The starting design was a nanobody modelled against a bacterial addiction module toxin. It sat with CDR2 and CDR3 on a largely helical face of the target, beside a stretch of strand.

Target sequence: MYQVKFTSAFKKSYKRIKKRGLEMALLDEVIEKLRLGQTLEEKYRDHELKGNFVGFRECHIKPDWLLIYLIEDDILTLTLADTGSHADLFKM

Starting nanobody: QVQLQESGGGLVQAGGSLRLSCAASGRTFLLLRVGWFRQAPGKEREFVTAISISIGVTNYADSVKGRFTISRDNAKNTAYLQMNSLKPEDTAVYYCAGSTRLSATEPKYFLYWGQGTQVTVSS

Modelled complex:
Amino acid sequence: MYQVKFTSAFKKSYKRIKKRGLEMALLDEVIEKLRLGQTLEEKYRDHELKGNFVGFRECHIKPDWLLIYLIEDDILTLTLADTGSHADLFKM
Amino acid sequence: QVQLQESGGGLVQAGGSLRLSCAASGRTFLLLRVGWFRQAPGKEREFVTAISISIGVTNYADSVKGRFTISRDNAKNTAYLQMNSLKPEDTAVYYCAGSTRLSATEPKYFLYWGQGTQVTVSS
Repeated sequence: MYQVKFTSAFKKSYKRIKKRGLEMALLDEVIEKLRLGQTLEEKYRDHELKGNFVGFRECHIKPDWLLIYLIEDDILTLTLADTGSHADLFKM
Repeated sequence: QVQLQESGGGLVQAGGSLRLSCAASGRTFLLLRVGWFRQAPGKEREFVTAISISIGVTNYADSVKGRFTISRDNAKNTAYLQMNSLKPEDTAVYYCAGSTRLSATEPKYFLYWGQGTQVTVSS
């Protein structure tokens, strides 16, 4: 459904969390659901970000494992902006 | 609507090297991951290696680590498998496979398959 794009930050973070030994299949499953245009189940706590991140969405792969992404329907593009813990992404 | 075509298979003596190529065509923007599986006579198809196209994450089966290297030329939509220090146990049909997932290693998550290329390693 959507063309997937990756930011440099996401690429770096993906490699980091893989080295930590996290179950990458969980992240991949969520990315596939988003690529297909599916609405995420409530357990993912998907929501819109505010302030400086307006337009971006955040969902929870696990309670402290986040995926930050952007959907641009007009160009059918899913951008994977970053992933990691709250500490990784927000530095506190 | 992705087509995958392998090339580079053949007969080689033990200890030798081969390089396989997998050219992708069609709607290649659907591919997030490309890899190689192999199947020897009388055995199940097994994972060999894969690379996540944009992010460069690789996986290798334990039996090939240190001997095989996967790489990709994104401009040519082509993946390569460099096979060194080949053993008779590496004899198999090698299949290129493509996935819409970033880290898949199981055959069921690969939606696109080439026709296979024979690699035969003689002792």

Residues are numbered sequentially along each chain, without an antibody numbering scheme. In CDR2, S54 lay against target F6, I55 against F6, K11 and Y14, and V57 against Y14, K15 and K18. In CDR3, L102 rested on target F6 and Y14, T100 hydrogen-bonded to E32, and S103 to D28. All structures and binding effects described here come from computation, and none was measured. Each candidate was made from, and compared with, the best design up to that point, called the parent sequence.

The first candidate carried S103A, at a CDR3 serine whose side chain and backbone hydrogen-bonded to target D28. The edit was predicted to be severely damaging, and no reliable binding pose emerged. Alanine has no hydroxyl to offer the carboxylate, which suggested that this bond helped anchor the loop.

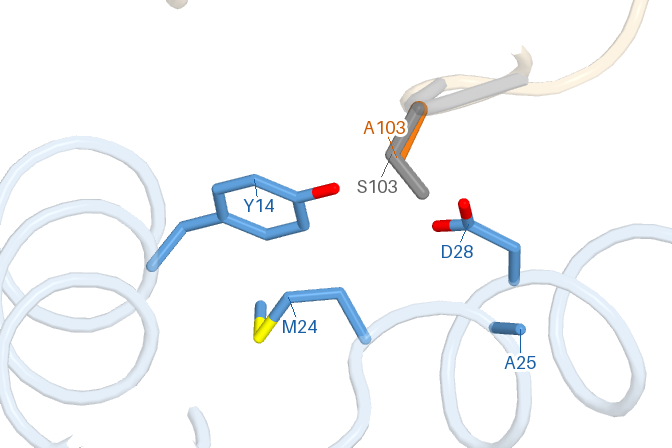
S103A laid onto the parent's pose near target Y14, M24, A25 and D28, with the old side chain gray, the new one orange and target residues blue. Only one of the repeated predictions is pictured each time, with dashes for its possible hydrogen bonds; the text counts only contacts that most of the models share.

Y109K replaced a CDR3 tyrosine that had no persistent contact with the target. The calculation strongly disfavored it, and the nanobody could not be placed with confidence. The contacts did not explain this, although the tyrosine may have supported the loop's shape.

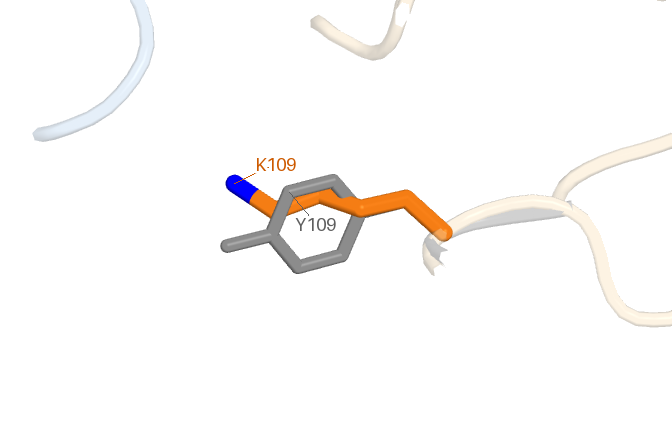
Y109K laid onto the parent's pose, with no target residue near enough to draw.

In CDR2, S54E changed the serine lying against target F6. Predicted affinity increased greatly. E54 kept that contact and formed a salt bridge with target K11, while in CDR1, F29 came to rest on target Q3, and L32 on V4 and F6. Glutamate probably suited the site because its methylenes could lie along the ring while its carboxylate reached the lysine. This candidate became the parent sequence.

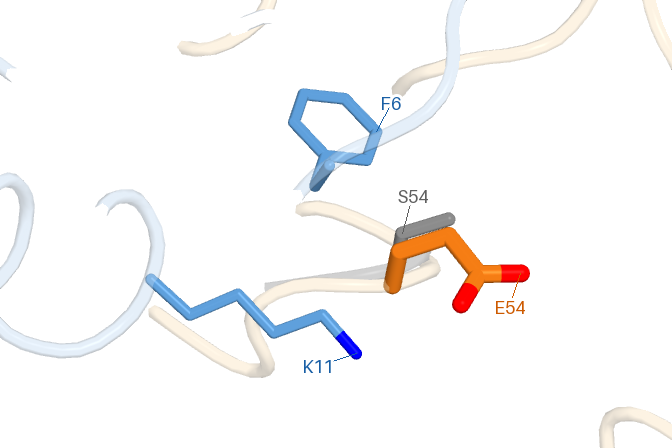
S54E with target F6 and K11.

The next candidate, T58P, altered a CDR2 threonine that only grazed target K18. Predicted binding was weaker. Proline grazed K18 too, and CDR3 gained contacts, from L102 to target Y14, S103 to M24 and A104 to D28. These gains did not account for the result; proline may have strained the CDR2 backbone.

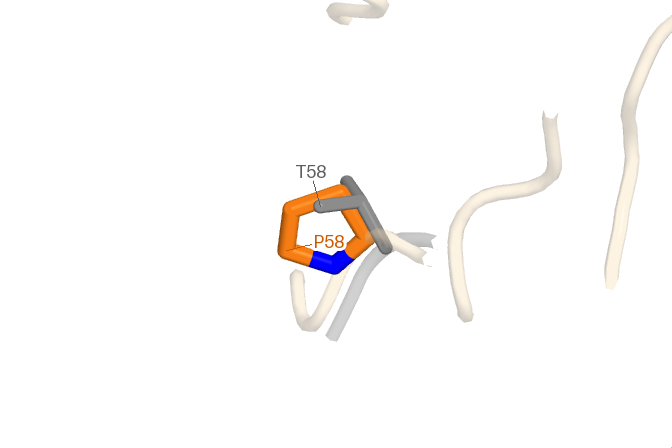
T58P, with no target residue within drawing distance.

Y109K was then tried on the parent sequence containing E54, where the tyrosine again had no lasting target contact. Predicted binding was reduced. This time a pose was obtained, with K109 also making no lasting contact and binder R101 settling against target E32. As before, any role for the tyrosine seemed indirect.

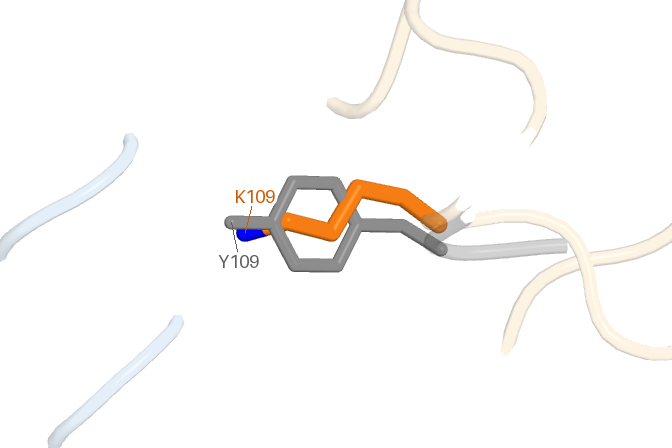
Y109K, with no target residue close enough to show.

L102P edited the CDR3 leucine that nestled against target F6, F10 and Y14 and made a backbone hydrogen bond to D28. Predicted affinity decreased sharply. Proline touched Y14 and D28 but reached neither phenylalanine, and the backbone bond disappeared. Binder S103 gained a hydrogen bond to Y14, but I55 left F10 and R101 lost a salt bridge with target E29. Proline's short reach and lack of an amide hydrogen were plausible causes.

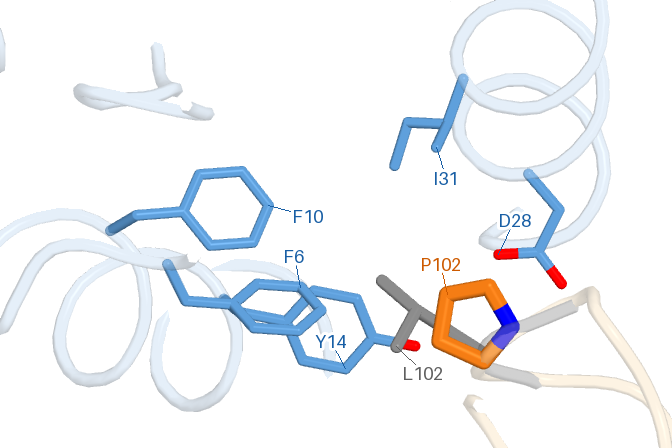
L102P among target F6, F10, Y14, D28 and I31.

One candidate combined L30V, at a CDR1 leucine that brushed target M1 and R35, with S103A, at the serine bonded to D28. The pair was predicted to be highly damaging. V30 had no persistent contact, and A103 lay against D28 without hydrogen bonding. Binder T100 also lost its bond to target E32, and L102 its contact with F10. The earlier result with S103A alone made it a likely contributor, while the effect of L30V remained unknown.

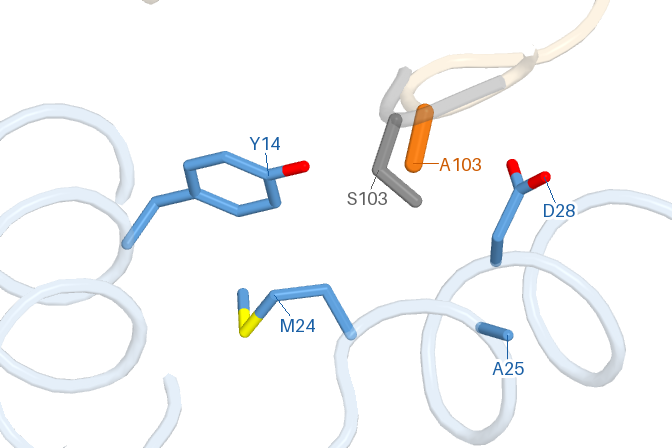
S103A with target Y14, M24, A25 and D28.

L30F changed the same lightly engaged leucine and came with E54R, at the glutamate that touched target F6 and paired with K11. Predicted binding was far weaker, with no trustworthy pose. Arginine would put a positive charge beside K11, a reasonable source of repulsion, but the larger residue at position 30 could also have mattered.

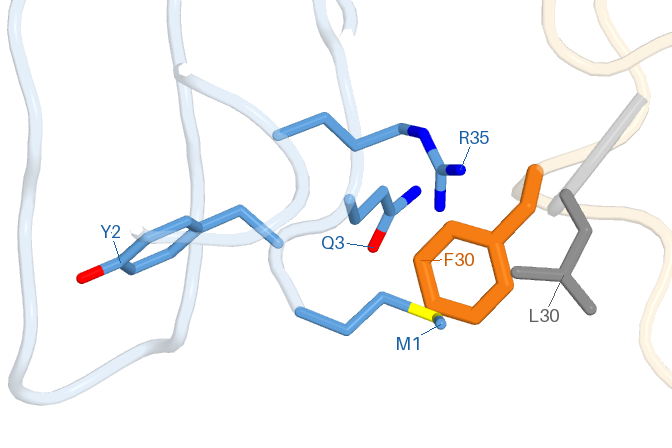
L30F laid onto the parent's pose near target M1, Y2, Q3 and R35.

S52T added a methyl group to a CDR2 serine with no sustained target contact. The calculation favored it. T52 lightly touched target Y14, and the backbone of binder L102 gained a hydrogen bond to that tyrosine, although L32 lost contact with F6. The branched side chain may have steadied the loops around Y14. This candidate became the parent sequence.

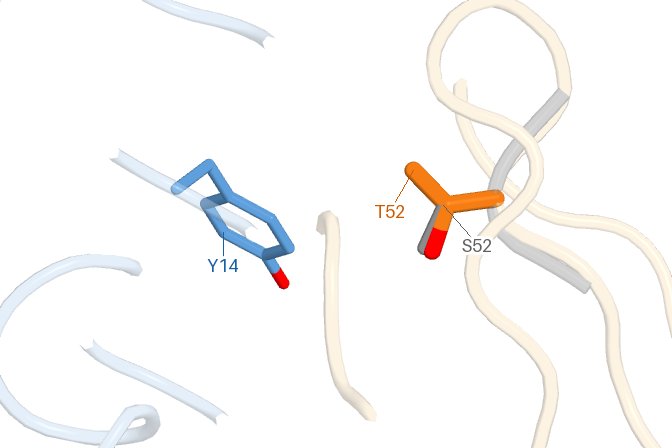
S52T beside target Y14.

In CDR3, S103I and A104V replaced the serine bonded to target D28 and the alanine that skimmed it. Predicted binding was greatly reduced. I103 lay against target M24, A25 and D28 without the serine's hydrogen bonds, and V104 still only skimmed D28. New polar links joined binder I55 to K15, T100 to R35 and R101 to D28, but I55 and L102 left F10, and T100 lost its bond to E32. Although the edits were not separated, the result fitted a need for a hydroxyl at position 103.

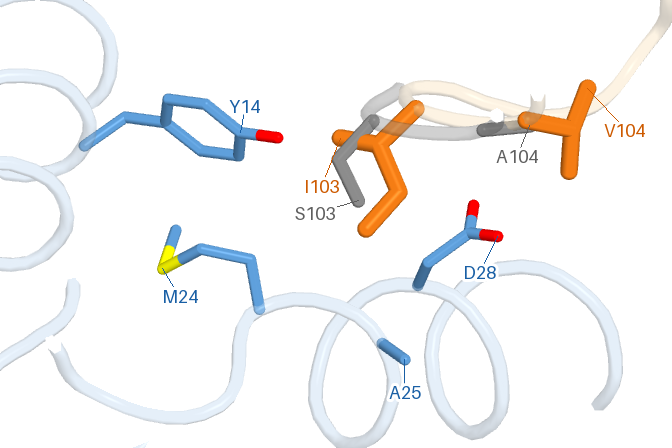
S103I and A104V with target Y14, M24, A25 and D28.

I55W and N59Q were made together in CDR2, where I55 contacted target F6, F10, K11, Y14 and K15, and N59 just reached K18. This candidate was heavily disfavored by the calculation. Tryptophan kept the isoleucine's partners, while Q59 had no stable contact. Binder L32 regained F6, V57 met K15, and E54 shifted its packing from F6 to K11; L102 lost F10, and T100 its bond to E32. The bulky indole may have displaced its neighbors, though N59Q could have contributed.

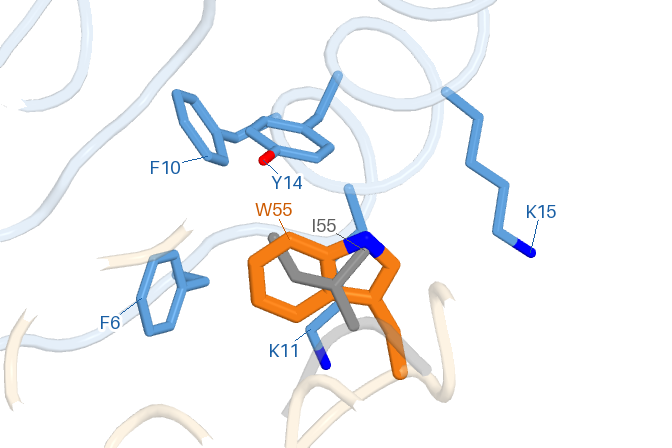
I55W among target F6, F10, K11, Y14 and K15.

E54F replaced the glutamate, which in the current parent's model rested on target F6 without a steady salt bridge. Predicted affinity fell steeply. F54 still touched F6 and made a backbone hydrogen bond to K11, so lost contacts were not the explanation. A negative charge near K11 probably mattered more than added aromatic surface.

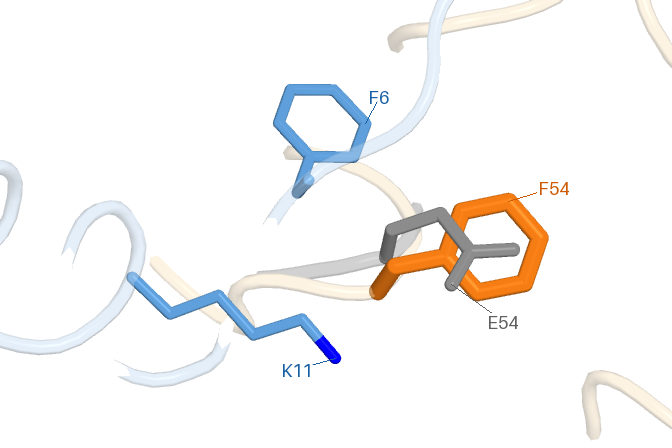
E54F with target F6 and K11.

L102K substituted the leucine that lay against target F6, F10 and Y14, with backbone hydrogen bonds to Y14 and D28. It was predicted to be very damaging, and no dependable pose was found. Burying a charge among aromatic rings would be costly. Together with L102P, this pointed to a need for a nonpolar side chain of sufficient reach.

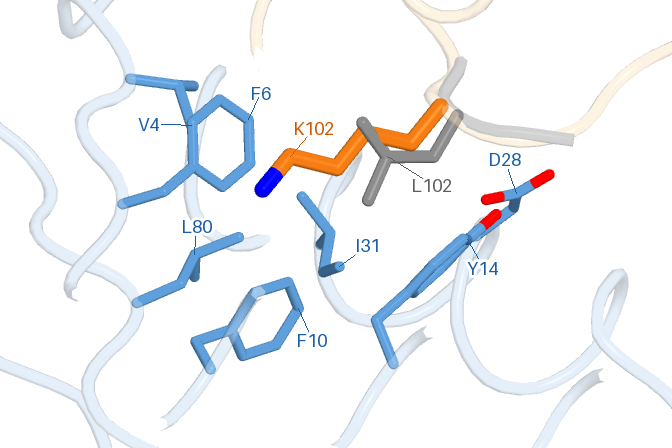
L102K laid onto the parent's pose among target V4, F6, F10, Y14, D28, I31 and L80.

Another candidate paired T100Y with R101H in CDR3. T100 had hydrogen-bonded to target E32 and touched R35, while R101 lay against D28 and formed a salt bridge with E29. Predicted binding was weaker. Y100 retained only R35, H101 kept D28 and hydrogen-bonded to E32, and binder L102 gained target I31. A mostly neutral histidine may have suited this acidic stretch less well than arginine, but the tyrosine's share could not be separated.

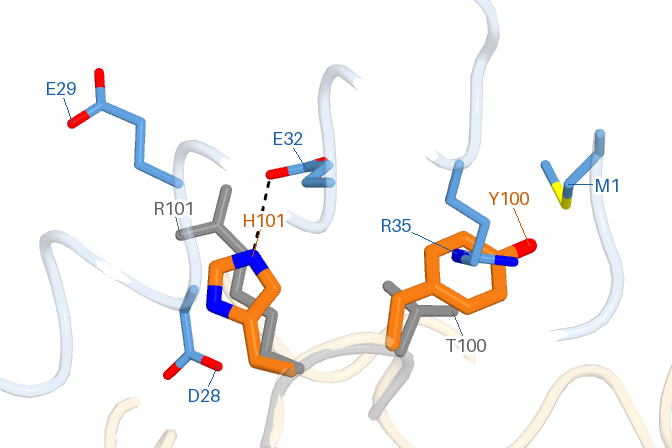
T100Y and R101H with target M1, D28, E29, E32 and R35.

V57N put a polar side chain in place of the CDR2 valine resting on target Y14 and K18. Predicted affinity decreased. Asparagine kept those contacts and hydrogen-bonded to K18, and the backbone of binder I55 bonded to K15. Such bonds, which compete with water, may not have repaid the loss of a nonpolar surface against Y14.

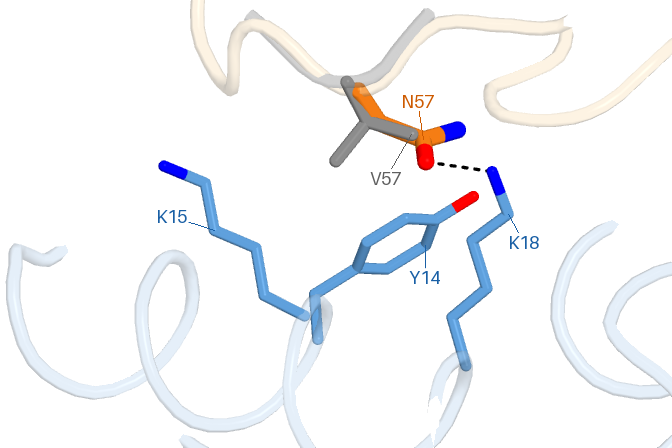
V57N with target Y14, K15 and K18.

T100L and L111P changed the threonine that bonded to target E32 and touched R35, and a CDR3 leucine with no regular target contact. The combination was predicted to be advantageous. L100 only brushed target M1 and R35, P111 still made no regular contact, and binder R101 formed a salt bridge with E32. Removing the hydroxyl may have freed E32 for arginine, or proline may have stiffened the loop; neither edit was tested alone. Both were carried into the new parent sequence.

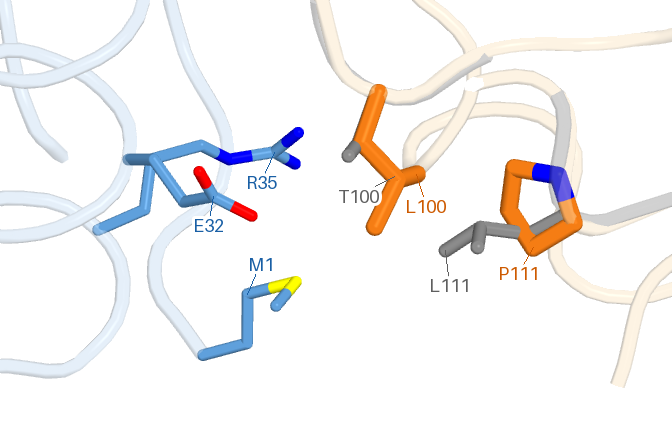
T100L and L111P, with target M1, E32 and R35.

F29Y added a hydroxyl to the CDR1 phenylalanine lying against target Q3. The calculation disfavored the edit. Tyrosine made the same contact and gained no hydrogen bond, leaving the result without a clear structural explanation.

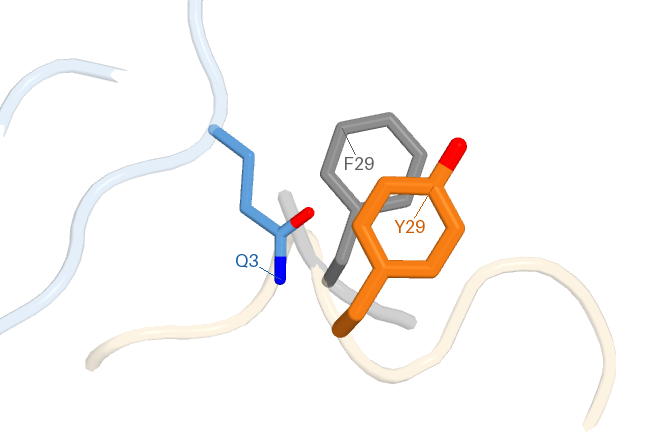
F29Y beside target Q3.

The best design overall carried S52T, S54E, T100L and L111P. Its predicted binding was much stronger than that of the starting design, and its interface was modelled with confidence, including the salt bridge from E54 to target K11 and the contact between L32 and target F6.

Final nanobody: QVQLQESGGGLVQAGGSLRLSCAASGRTFLLLRVGWFRQAPGKEREFVTAITIEIGVTNYADSVKGRFTISRDNAKNTAYLQMNSLKPEDTAVYYCAGSLRLSATEPKYFPYWGQGTQVTVSS

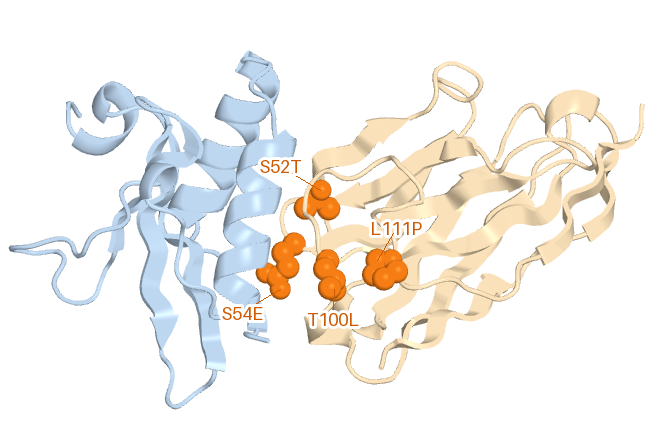
The final complex, with the target pale blue, the binder pale orange and side chains that differ from the start as orange spheres.

For this target, the predictions favored aliphatic side chains on the aromatic patch of F6, F10 and Y14, with binder I55 and L102 at its center and V57 at its edge. Around that patch they favored matched polar partners: glutamate at 54 beside target K11, serine at 103 for D28, and arginine at 101 along the acidic run of D28, E29 and E32. Binder F29 and L32 extended the interface onto the target's strand, and threonine was preferred to serine at 52. L100 and P111 were supported only as a pair.

The predictions argued against losing the hydroxyl at 103, proline or lysine at 102, phenylalanine at 54, asparagine at 57, proline at 58, tyrosine at 29, and lysine at 109 despite that position's lack of target contact. Arginine at 54, tryptophan at 55 and histidine at 101 were suspect, but appeared only alongside other edits. Additional contacts alone did not reliably strengthen predicted binding.